The surface covered by the binder had two parts: a helix bearing both charged and leucine side chains, and an adjoining patch of strands and loops with exposed backbone groups. It belonged to a PemK-like plasmid maintenance toxin from Bradyrhizobium.

Target sequence: MFIPDEPQAGMVLSYSFLWKHEQERGETSGRKDRPSLVVLIKTGIGPGRLVYVVPITHAAPSMGDVSKLGIPLSIKQRLGLDDDRSWVDVSEYNAFVWPGLDLRPVRGPAGQRGPSEQTCLYGYVPGKYLAKIREALNLYRLSQKPNVTLR

Starting design, a helical minibinder of 70 residues: NKKDDLDLFLRFLRVLNFLMKIVKSEENFRKVKKMKEIVIKDYKSGLIEKMDDEYDAFMKEISKSIFFDQ

The two are predicted to dock like this:
């Protein structure tokens, strides 16, 4: 499976995302692969890169929910995602040292058909969209603490 | 497309309603309420790019003011 040598903010990865409620039930891996957006990369004293991803979901926001930002159809089409409405959820992160153990092949014709080399990378969101996601993260922190699951 | 425009508009309303509940000062409450009126007017007029630009500028400025309310 192809994995980029360097992580970049704005990457959308096929990732075994572990939700807080799954971890609380004692699960150690996500039940399904899902598109996950790289929102932050921290470098420490050492050579590792700590990557923070947020999940992409079809679960619509409820009234009063400020944790979710919709994904425009044009971005979804560029990433090769389905045409169903999707949101980025900034209330939950998974954090891991790149590349970790939870990257998965993308789903779809390129990842499941023919002799083509599989990749974990769906693509990149535009910089303007990533800036909106970062604003949503900052806004959410005014009232709540996001959940961070270390992988 | 029109579904994406609606999603953006509804997102902005959810955030502005949230801010009206949490801001501490009457001045900030009036600013947020006024921004909500602007967002509704721009959306109804089909001025989606204008709505988006005005909202983004407002959010940058109100974040500074909210920190001073603490």
């Amino acid at each position: 499976m192809f994995i980029p040598d360097e992580p970049q903010a704005g990457m959308v990865l096929s990732y075994s995302f572990l939700w807080k409620h799954e971890q609380e039930r004692g699960e150690t891996s996500g039940r399904k692969d899902r598109p996950s957006l790289v929102v932050l990369i921290k470098t420490g004293i050492g050579p590792g890169r700590l990557v923070y991803v947020v999940p992409i979901t079809h679960a619509a926001p409820s009234m009063g929910d400020v944790s979710k930002l919709g994904i425009p159809l044009s971005i979804k089409q560029r990433l090769g995602l389905d045409d169903d409405r999707s949101w980025v959820d900034v209330s939950e992160y998974n954090a891991f040292v790149w590349p970790g153990l939870d990257l998965r092949p993308v789903r779809g014709p390129a990842g499941q058909r023919g002799p083509s080399e599989q990749t974990c990378l769906y693509g990149y969101v535009p910089g303007k969209y990533l800036a909106k996601i970062r604003e949503a993260l900052n806004l959410y922190r005014l009232s709540q603490k996001p959940n961070v699951t270390l992988r | 497309n029109k579904k994406d425009d609606l999603d953006l508009f509804l997102r902005f309303l959810r955030v502005l309603n949230f801010l009206m509940k949490i801001v501490k000062s009457e001045e900030n409450f009036r600013k947020v309420k006024k921004m909500k009126e602007i967002v509704i007017k721009d959306y109804k007029s089909g001025l989606i790019e204008k709505m988006d630009d005005e909202y983004d500028a407002f959010m940058k400025e109100i974040s500074k003011s909210i920190f001073f309310d603490q």

All structures and binding changes described here were computed, not measured in the lab.

At the start, binder helix 1 ran from the target's strands and loops across to its helical residues Leu139 and Leu142. Binder helix 3 lay along that same target helix, from Lys128 to Leu142. Each variant was made from the best design so far, called the baseline, and compared with it. Edits always refer to the binder.

## Variant 1: positions 11, 18 and 59

Relative to the starting baseline, Arg11→Tyr with Phe18→Tyr and Met59→Lys was predicted to bind worse. Binder Arg11 had hydrogen-bonded to the target backbone at Val66 and Lys68, and binder Phe18 had rested against target Val66, Leu139 and Ser143. Binder Met59 had grazed target Glu135 and Leu139. The variant could not be placed reliably, so its contacts were unknown. Polar groups near the target leucine may have been costly, but no single edit could be blamed.

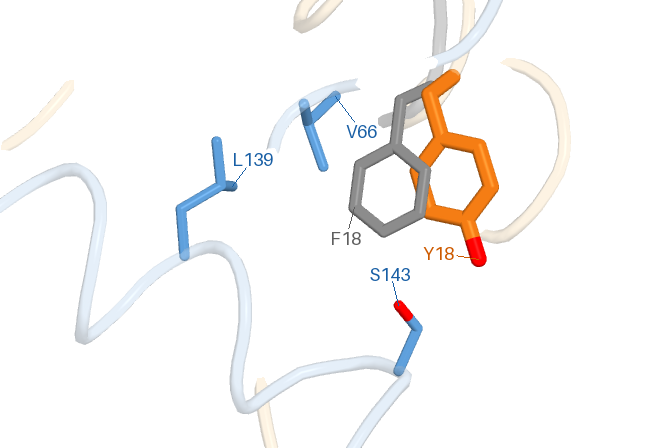
Phe18→Tyr overlaid on the earlier pose, with the old side chain gray, the new one orange, and target Val66, Leu139 and Ser143 blue. Throughout, dashed lines are the polar contacts of just the one model drawn; the text goes by what most predictions agree on, which may be fewer bonds.

## Variant 2: positions 15, 19 and 66

The bottom line on Val15→Leu, Leu19→Tyr and Ile66→Tyr was poorer predicted binding. Binder Val15 had sat against target Leu139 and binder Ile66 against target Leu142, while binder Leu19 brushed both. No dependable binding arrangement emerged. All three replacements were larger, so crowding around the leucines was one possible cause.

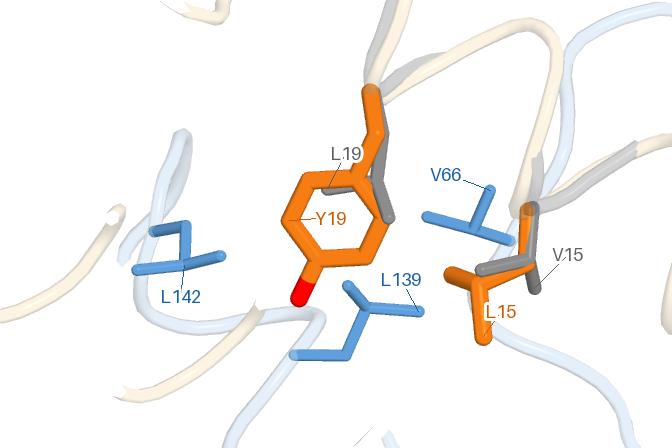
Val15→Leu and Leu19→Tyr overlaid on the earlier pose, beside target Val66, Leu139 and Leu142.

## Variant 3: position 52

Asp52→Glu appeared detrimental to modelled binding, and the starting design remained the baseline. The aspartate had formed salt bridges with target Lys128 and Lys132, whereas the variant's placement was uncertain. Glutamate kept the charge and added one methylene group, which suggested that reach and geometry mattered here.

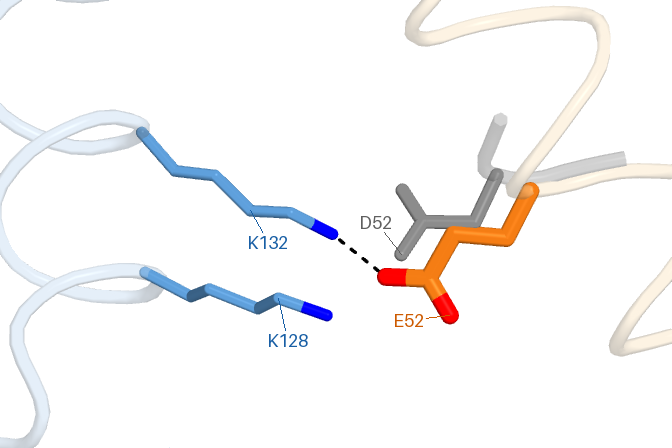
Asp52→Glu near target Lys128 and Lys132.

## Variant 4: positions 11, 55 and 59

Compared with the baseline, Arg11→Tyr with Tyr55→Trp and Met59→Ile was predicted to bind far better, and all three edits were carried forward. Binder Tyr11 gave up the arginine's backbone hydrogen bonds and laid its ring against target Lys68 and Leu69. Nearby, binder Arg14 gained a hydrogen bond to the backbone of target Lys68 and packing against target Asp65.

On binder helix 3, Trp55 hydrogen-bonded to target Glu135, where the tyrosine had lacked a steady partner. Binder Ile59 settled against target Glu135 and Leu139, which methionine had only grazed. An indole NH suits a carboxylate, and a branched hydrocarbon suits leucine, so each edit plausibly helped. The credit belonged to the set, however, since Arg11→Tyr had also been part of the unsuccessful variant 1.

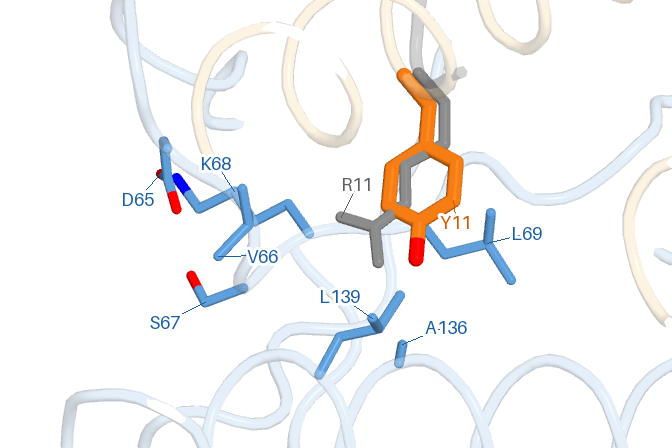
Arg11→Tyr beside the target stretch from Asp65 to Leu69, with target Ala136 and Leu139.

## Variant 5: position 12

For Phe12→Tyr, the verdict was essentially unchanged predicted binding, and the edit was not kept. The phenylalanine had made no lasting target contact, while the tyrosine leaned on target Lys132 and hydrogen-bonded to it. An exposed hydrogen bond competes with water, which may explain why the extra contact brought no clear gain.

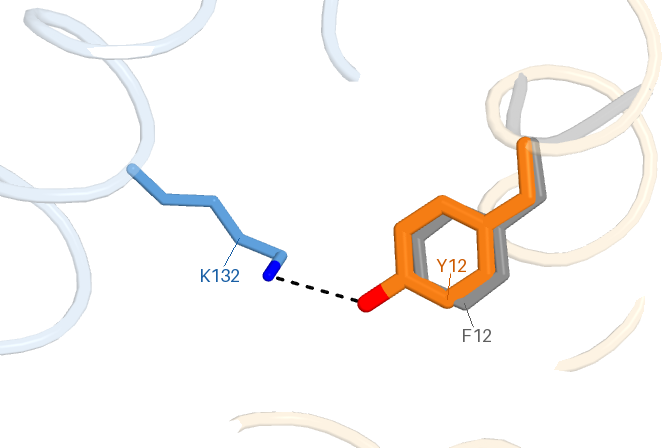
Phe12→Tyr next to target Lys132.

## Variant 6: positions 12, 30 and 63

Together, Phe12→Tyr, Arg30→Glu and Ser63→Tyr appeared inconsequential for computed binding, so the baseline stood. Binder Tyr12 again hydrogen-bonded to target Lys132, and position 30, on binder helix 2, had no steady target partner in either form. Binder Tyr63 lay against target Asn138 and Leu142, where serine had merely brushed target Leu139. The added contacts did not explain the flat result.

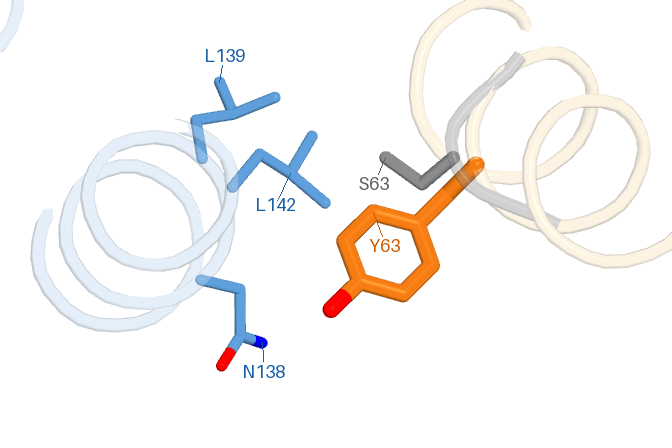
Ser63→Tyr with target Asn138, Leu139 and Leu142.

## Variant 7: position 4

Against the baseline, Asp4→Glu was expected to bind far worse. Glutamate preserved the contact with target Pro72 and the hydrogen bond to the backbone of target Leu73, but lost the packing against that leucine. Further along, binder Arg14 lost its bond to the backbone of target Lys68. The longer side chain may have shifted helix 1 enough to disturb contacts several turns away.

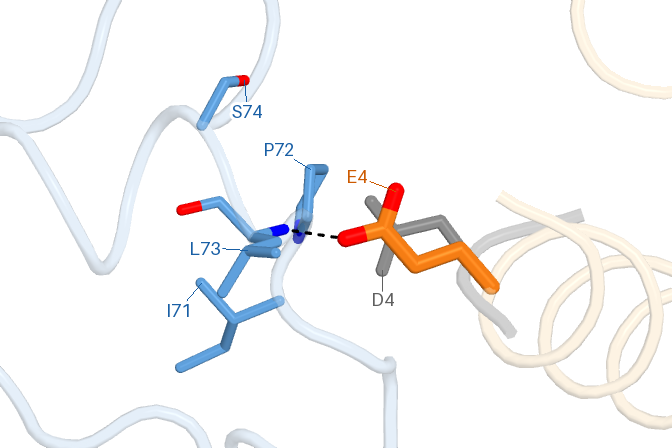
Asp4→Glu beside target Ile71, Pro72, Leu73 and Ser74.

## Variant 8: position 7

The upshot of Asp7→Tyr was much poorer predicted binding. The aspartate had formed a salt bridge with target Arg85, and the variant had no trustworthy placement. Because this edit came alone, it showed position 7 to be sensitive, probably to lost charge, added bulk or both.

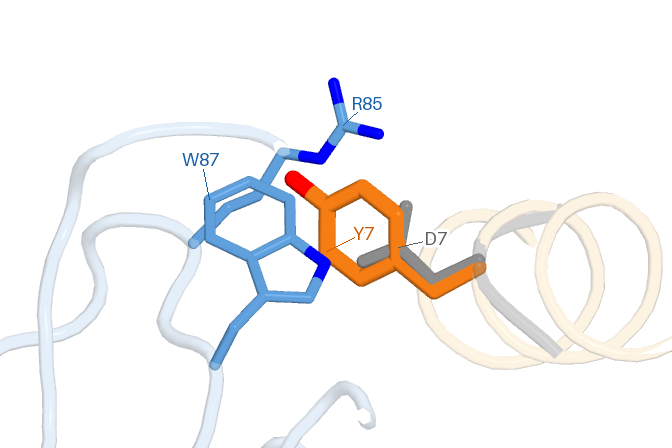
Asp7→Tyr overlaid on the earlier pose, near target Arg85 and Trp87.

## Variant 9: positions 3, 7 and 63

Lys3→Gln, Asp7→Phe and Ser63→Gly appeared strongly detrimental to modelled binding. Binder Phe7 rested against target Arg85 but could not supply the salt bridge, while binder position 3 still only skimmed that arginine. Binder Gly63 lost the serine's faint contact, and binder Arg14 lost its packing against target Asp65. The missing charge pair was a likely cause, in line with variant 8, though glycine could also have loosened helix 3.

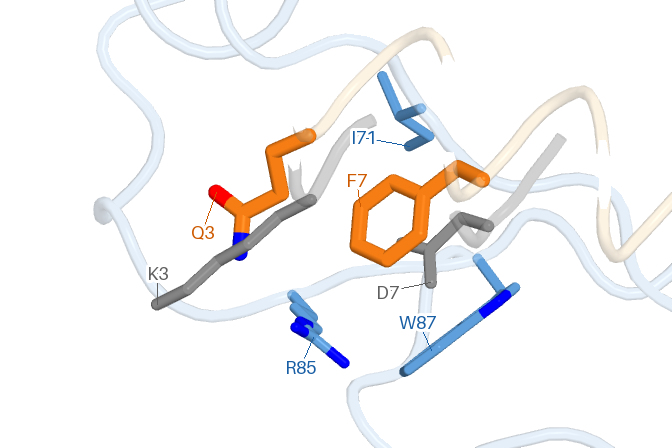
Asp7→Phe and Lys3→Gln with target Ile71, Arg85 and Trp87.

## Variant 10: positions 7, 14 and 52

Relative to the baseline, Asp7→Glu with Arg14→Ile and Asp52→Tyr was predicted to bind far worse. Binder Arg14 had lain against target Pro61 and Asp65 and hydrogen-bonded to the target backbone at Asp65 and Lys68. An isoleucine side chain cannot donate such bonds. The other edits altered the salt-bridge partners of target Arg85 and Lys132. With three polar contacts changed and no reliable complex, the causes could not be separated.

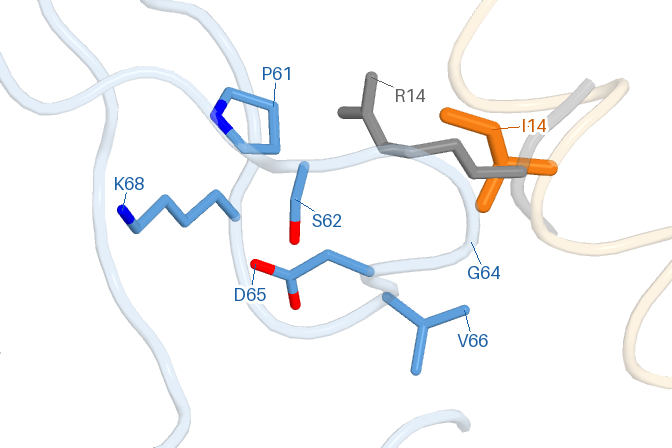
Arg14→Ile among target Pro61, Asp65, Val66 and Lys68.

## Variant 11: positions 7, 52 and 55

The bottom line on Asp7→Glu, Asp52→Asn and Trp55→Phe was a large drop in predicted binding. Binder Glu7 kept the salt bridge to target Arg85 and added packing and a hydrogen bond with target Trp87. However, binder Asn52 offered target Lys132 only a neutral hydrogen bond, and binder Phe55, lacking the indole NH, lost target Glu135.

Elsewhere, binder Asp56 pressed against the like-charged target Glu135, and binder Phe18 lost its packing with target Leu142. These changes plausibly outweighed any benefit at position 7.

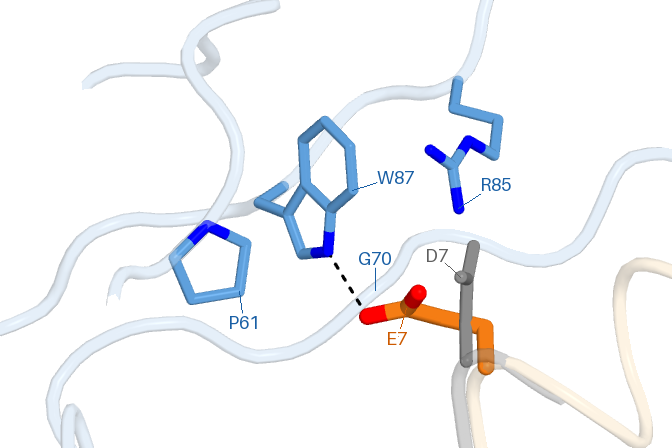
Asp7→Glu with target Pro61, Gly70, Arg85 and Trp87.

## Variant 12: positions 11, 22 and 56

Tyr11→Phe, Ile22→Leu and Asp56→Glu appeared harmful to computed binding. Binder Phe11 still met target Lys68 and Leu69, and binder Leu22 still met target Leu142. Binder Glu56 only grazed target Glu135, seemingly easing a close approach of like charges. The visible loss was the contact between binder Phe18 and target Leu142. The reshaped neighbor at position 22 might have caused it, but the contacts explained the result only in part.

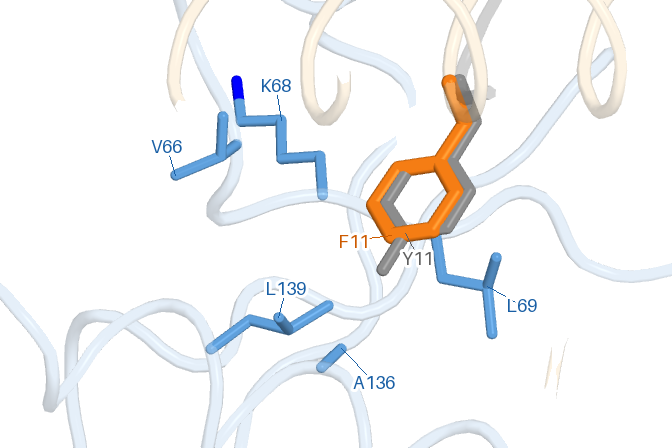
Tyr11→Phe near target Val66, Lys68, Leu69, Ala136 and Leu139.

## Variant 13: positions 11, 52 and 56

Compared with the baseline, Tyr11→Phe with Asp52→Lys and Asp56→Glu was expected to bind far worse. Its position on the target was unresolved. Two edits were shared with the milder loss in variant 12, so suspicion fell on binder Lys52, which replaced the acidic partner of target Lys132 with another positive charge. That reversal was not tested alone.

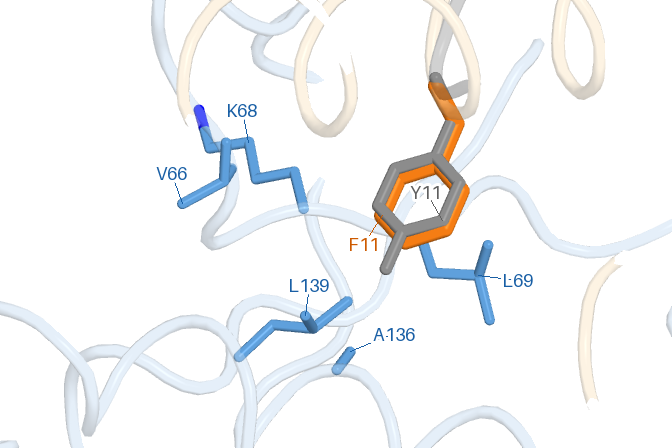
Tyr11→Phe overlaid on the earlier pose, with target Val66, Lys68 and Leu69.

## Variant 14: positions 11, 15 and 59

For Tyr11→Ser, Val15→Ala and Ile59→Ala, the verdict was much weaker predicted binding, and variant 4 remained the baseline. The original side chains had together covered target Lys68, Leu69, Glu135 and Leu139. No convincing complex emerged with the smaller ones. Shrinking all three probably removed too much nonpolar packing from the middle of the interface.

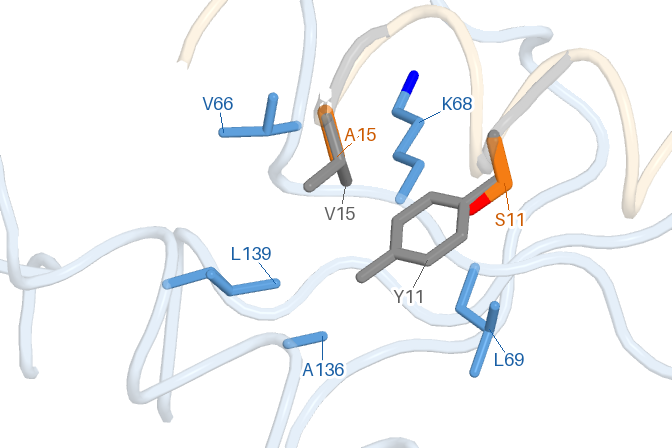
Tyr11→Ser and Val15→Ala overlaid on the earlier pose, near target Val66, Lys68, Leu69 and Leu139.

## Variant 15: positions 2, 63 and 64

Lys2→Pro, Ser63→Tyr and Lys64→Pro appeared beneficial to modelled binding, and all three entered the baseline. Binder Tyr63 spread across target Asn138, Leu139 and Leu142, a surface the serine had hardly reached. Binder positions 2 and 64 had no steady target contact before or after.

The tyrosine had brought no net gain in variant 6, so its surroundings seemed to matter. Proline restricts the backbone and may have reshaped the helix ends, although the contacts did not establish this.

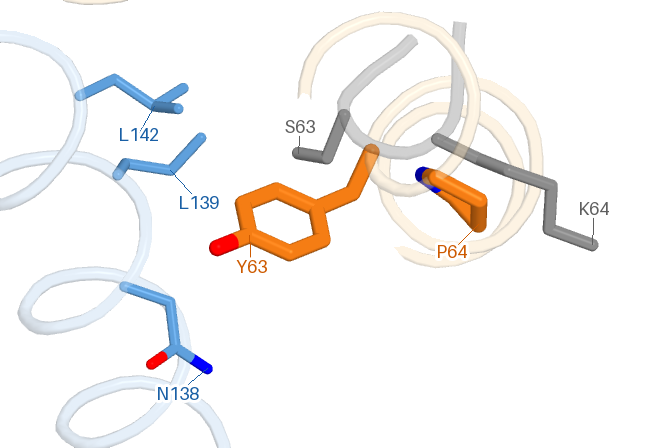
Ser63→Tyr and Lys64→Pro with target Asn138, Leu139 and Leu142.

## Variant 16: position 67

Relative to the new baseline, Phe67→Val was predicted to bind better, and it was kept. The phenylalanine had no consistent target contact, and the valine just brushed target Leu142. So light a touch hardly explained the gain. A smaller side chain may have let the end of binder helix 3 settle more comfortably.

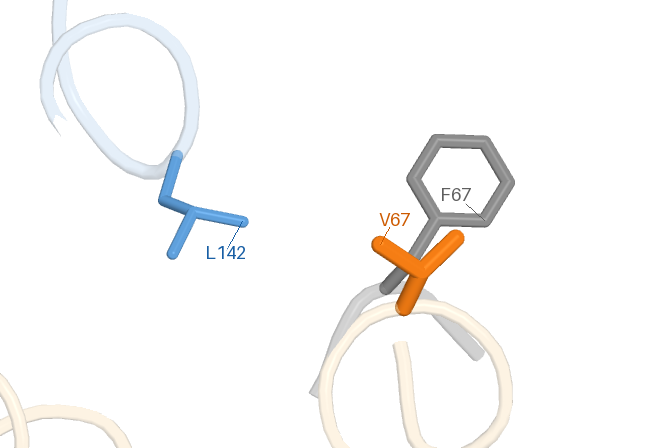
Phe67→Val near target Leu142.

## Variant 17: position 3

The upshot of Lys3→Asp was about the same predicted binding, so the lysine stayed. Both side chains only skimmed target Arg85. An acid might be expected to suit an arginine, but this position was probably too peripheral for its charge to count.

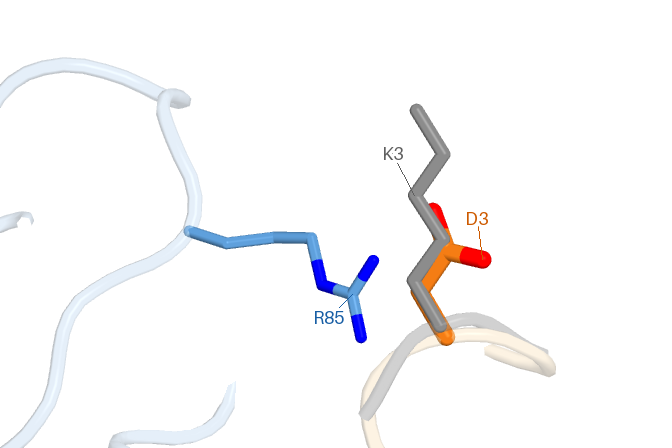
Lys3→Asp beside target Arg85.

## Variant 18: position 63

Tyr63→Arg appeared detrimental to computed binding and was not kept. The arginine retained contact with target Asn138 and gained a salt bridge to target Glu135. However, it gave up the tyrosine's contact with target Leu142, and binder Ile66 lost its hold on that leucine too. Covering this nonpolar patch was apparently worth more than the added charge pair.

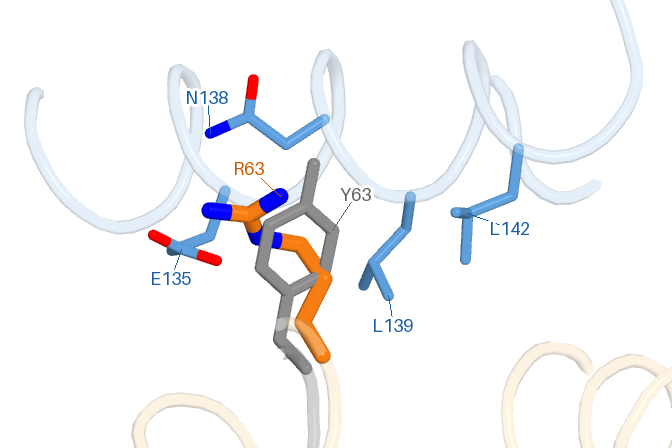
Tyr63→Arg with target Glu135, Asn138, Leu139 and Leu142.

## The resulting design

Variant 16 was the best overall and was predicted to bind far better than the start, with a confidently modelled interface. It carried Lys2→Pro, Arg11→Tyr, Tyr55→Trp, Met59→Ile, Ser63→Tyr, Lys64→Pro and Phe67→Val.

Final sequence: NPKDDLDLFLYFLRVLNFLMKIVKSEENFRKVKKMKEIVIKDYKSGLIEKMDDEWDAFIKEIYPSIVFDQ

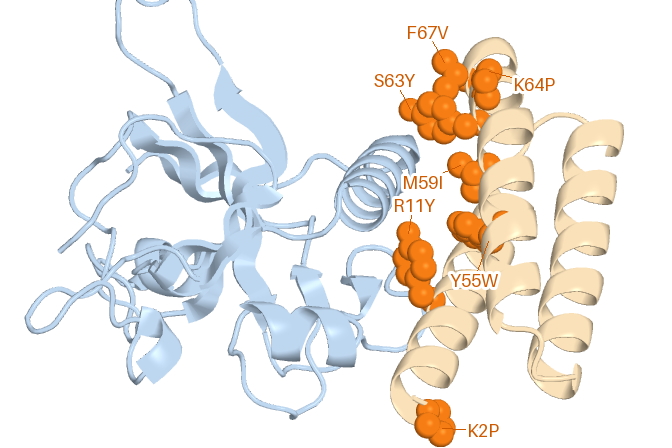
The whole final complex, with the target pale blue, the binder pale orange and side chains that differ from the start as orange spheres.

## What the target wanted

The predictions favored a closely fitted nonpolar center. An aromatic ring at binder position 11 covered target Lys68 and Leu69. Binder Val15, Phe18, Ile22, Ile59, Tyr63 and Ile66 together covered target Val66, Leu139 and Leu142, while at binder position 67 a small hydrophobic residue was preferred to a ring. Most of these positions were edited in groups, so the evidence was stronger for the patch than for any one member.

Around that center, the predictions favored polar side chains of particular reach. Short aspartates served at binder position 4 for the backbone of target Leu73, at 7 for target Arg85 and at 52 for target Lys132. Hydrogen-bond donors completed the interface, with binder Arg14 reaching the target backbone and binder Trp55 reaching target Glu135.

The changes to avoid, by these predictions, were lengthening the binder's acids at 4 or 52, removing the negative charge at 7 or 52, enlarging or shrinking several central side chains at once, and trading coverage of target Leu142 for another salt bridge.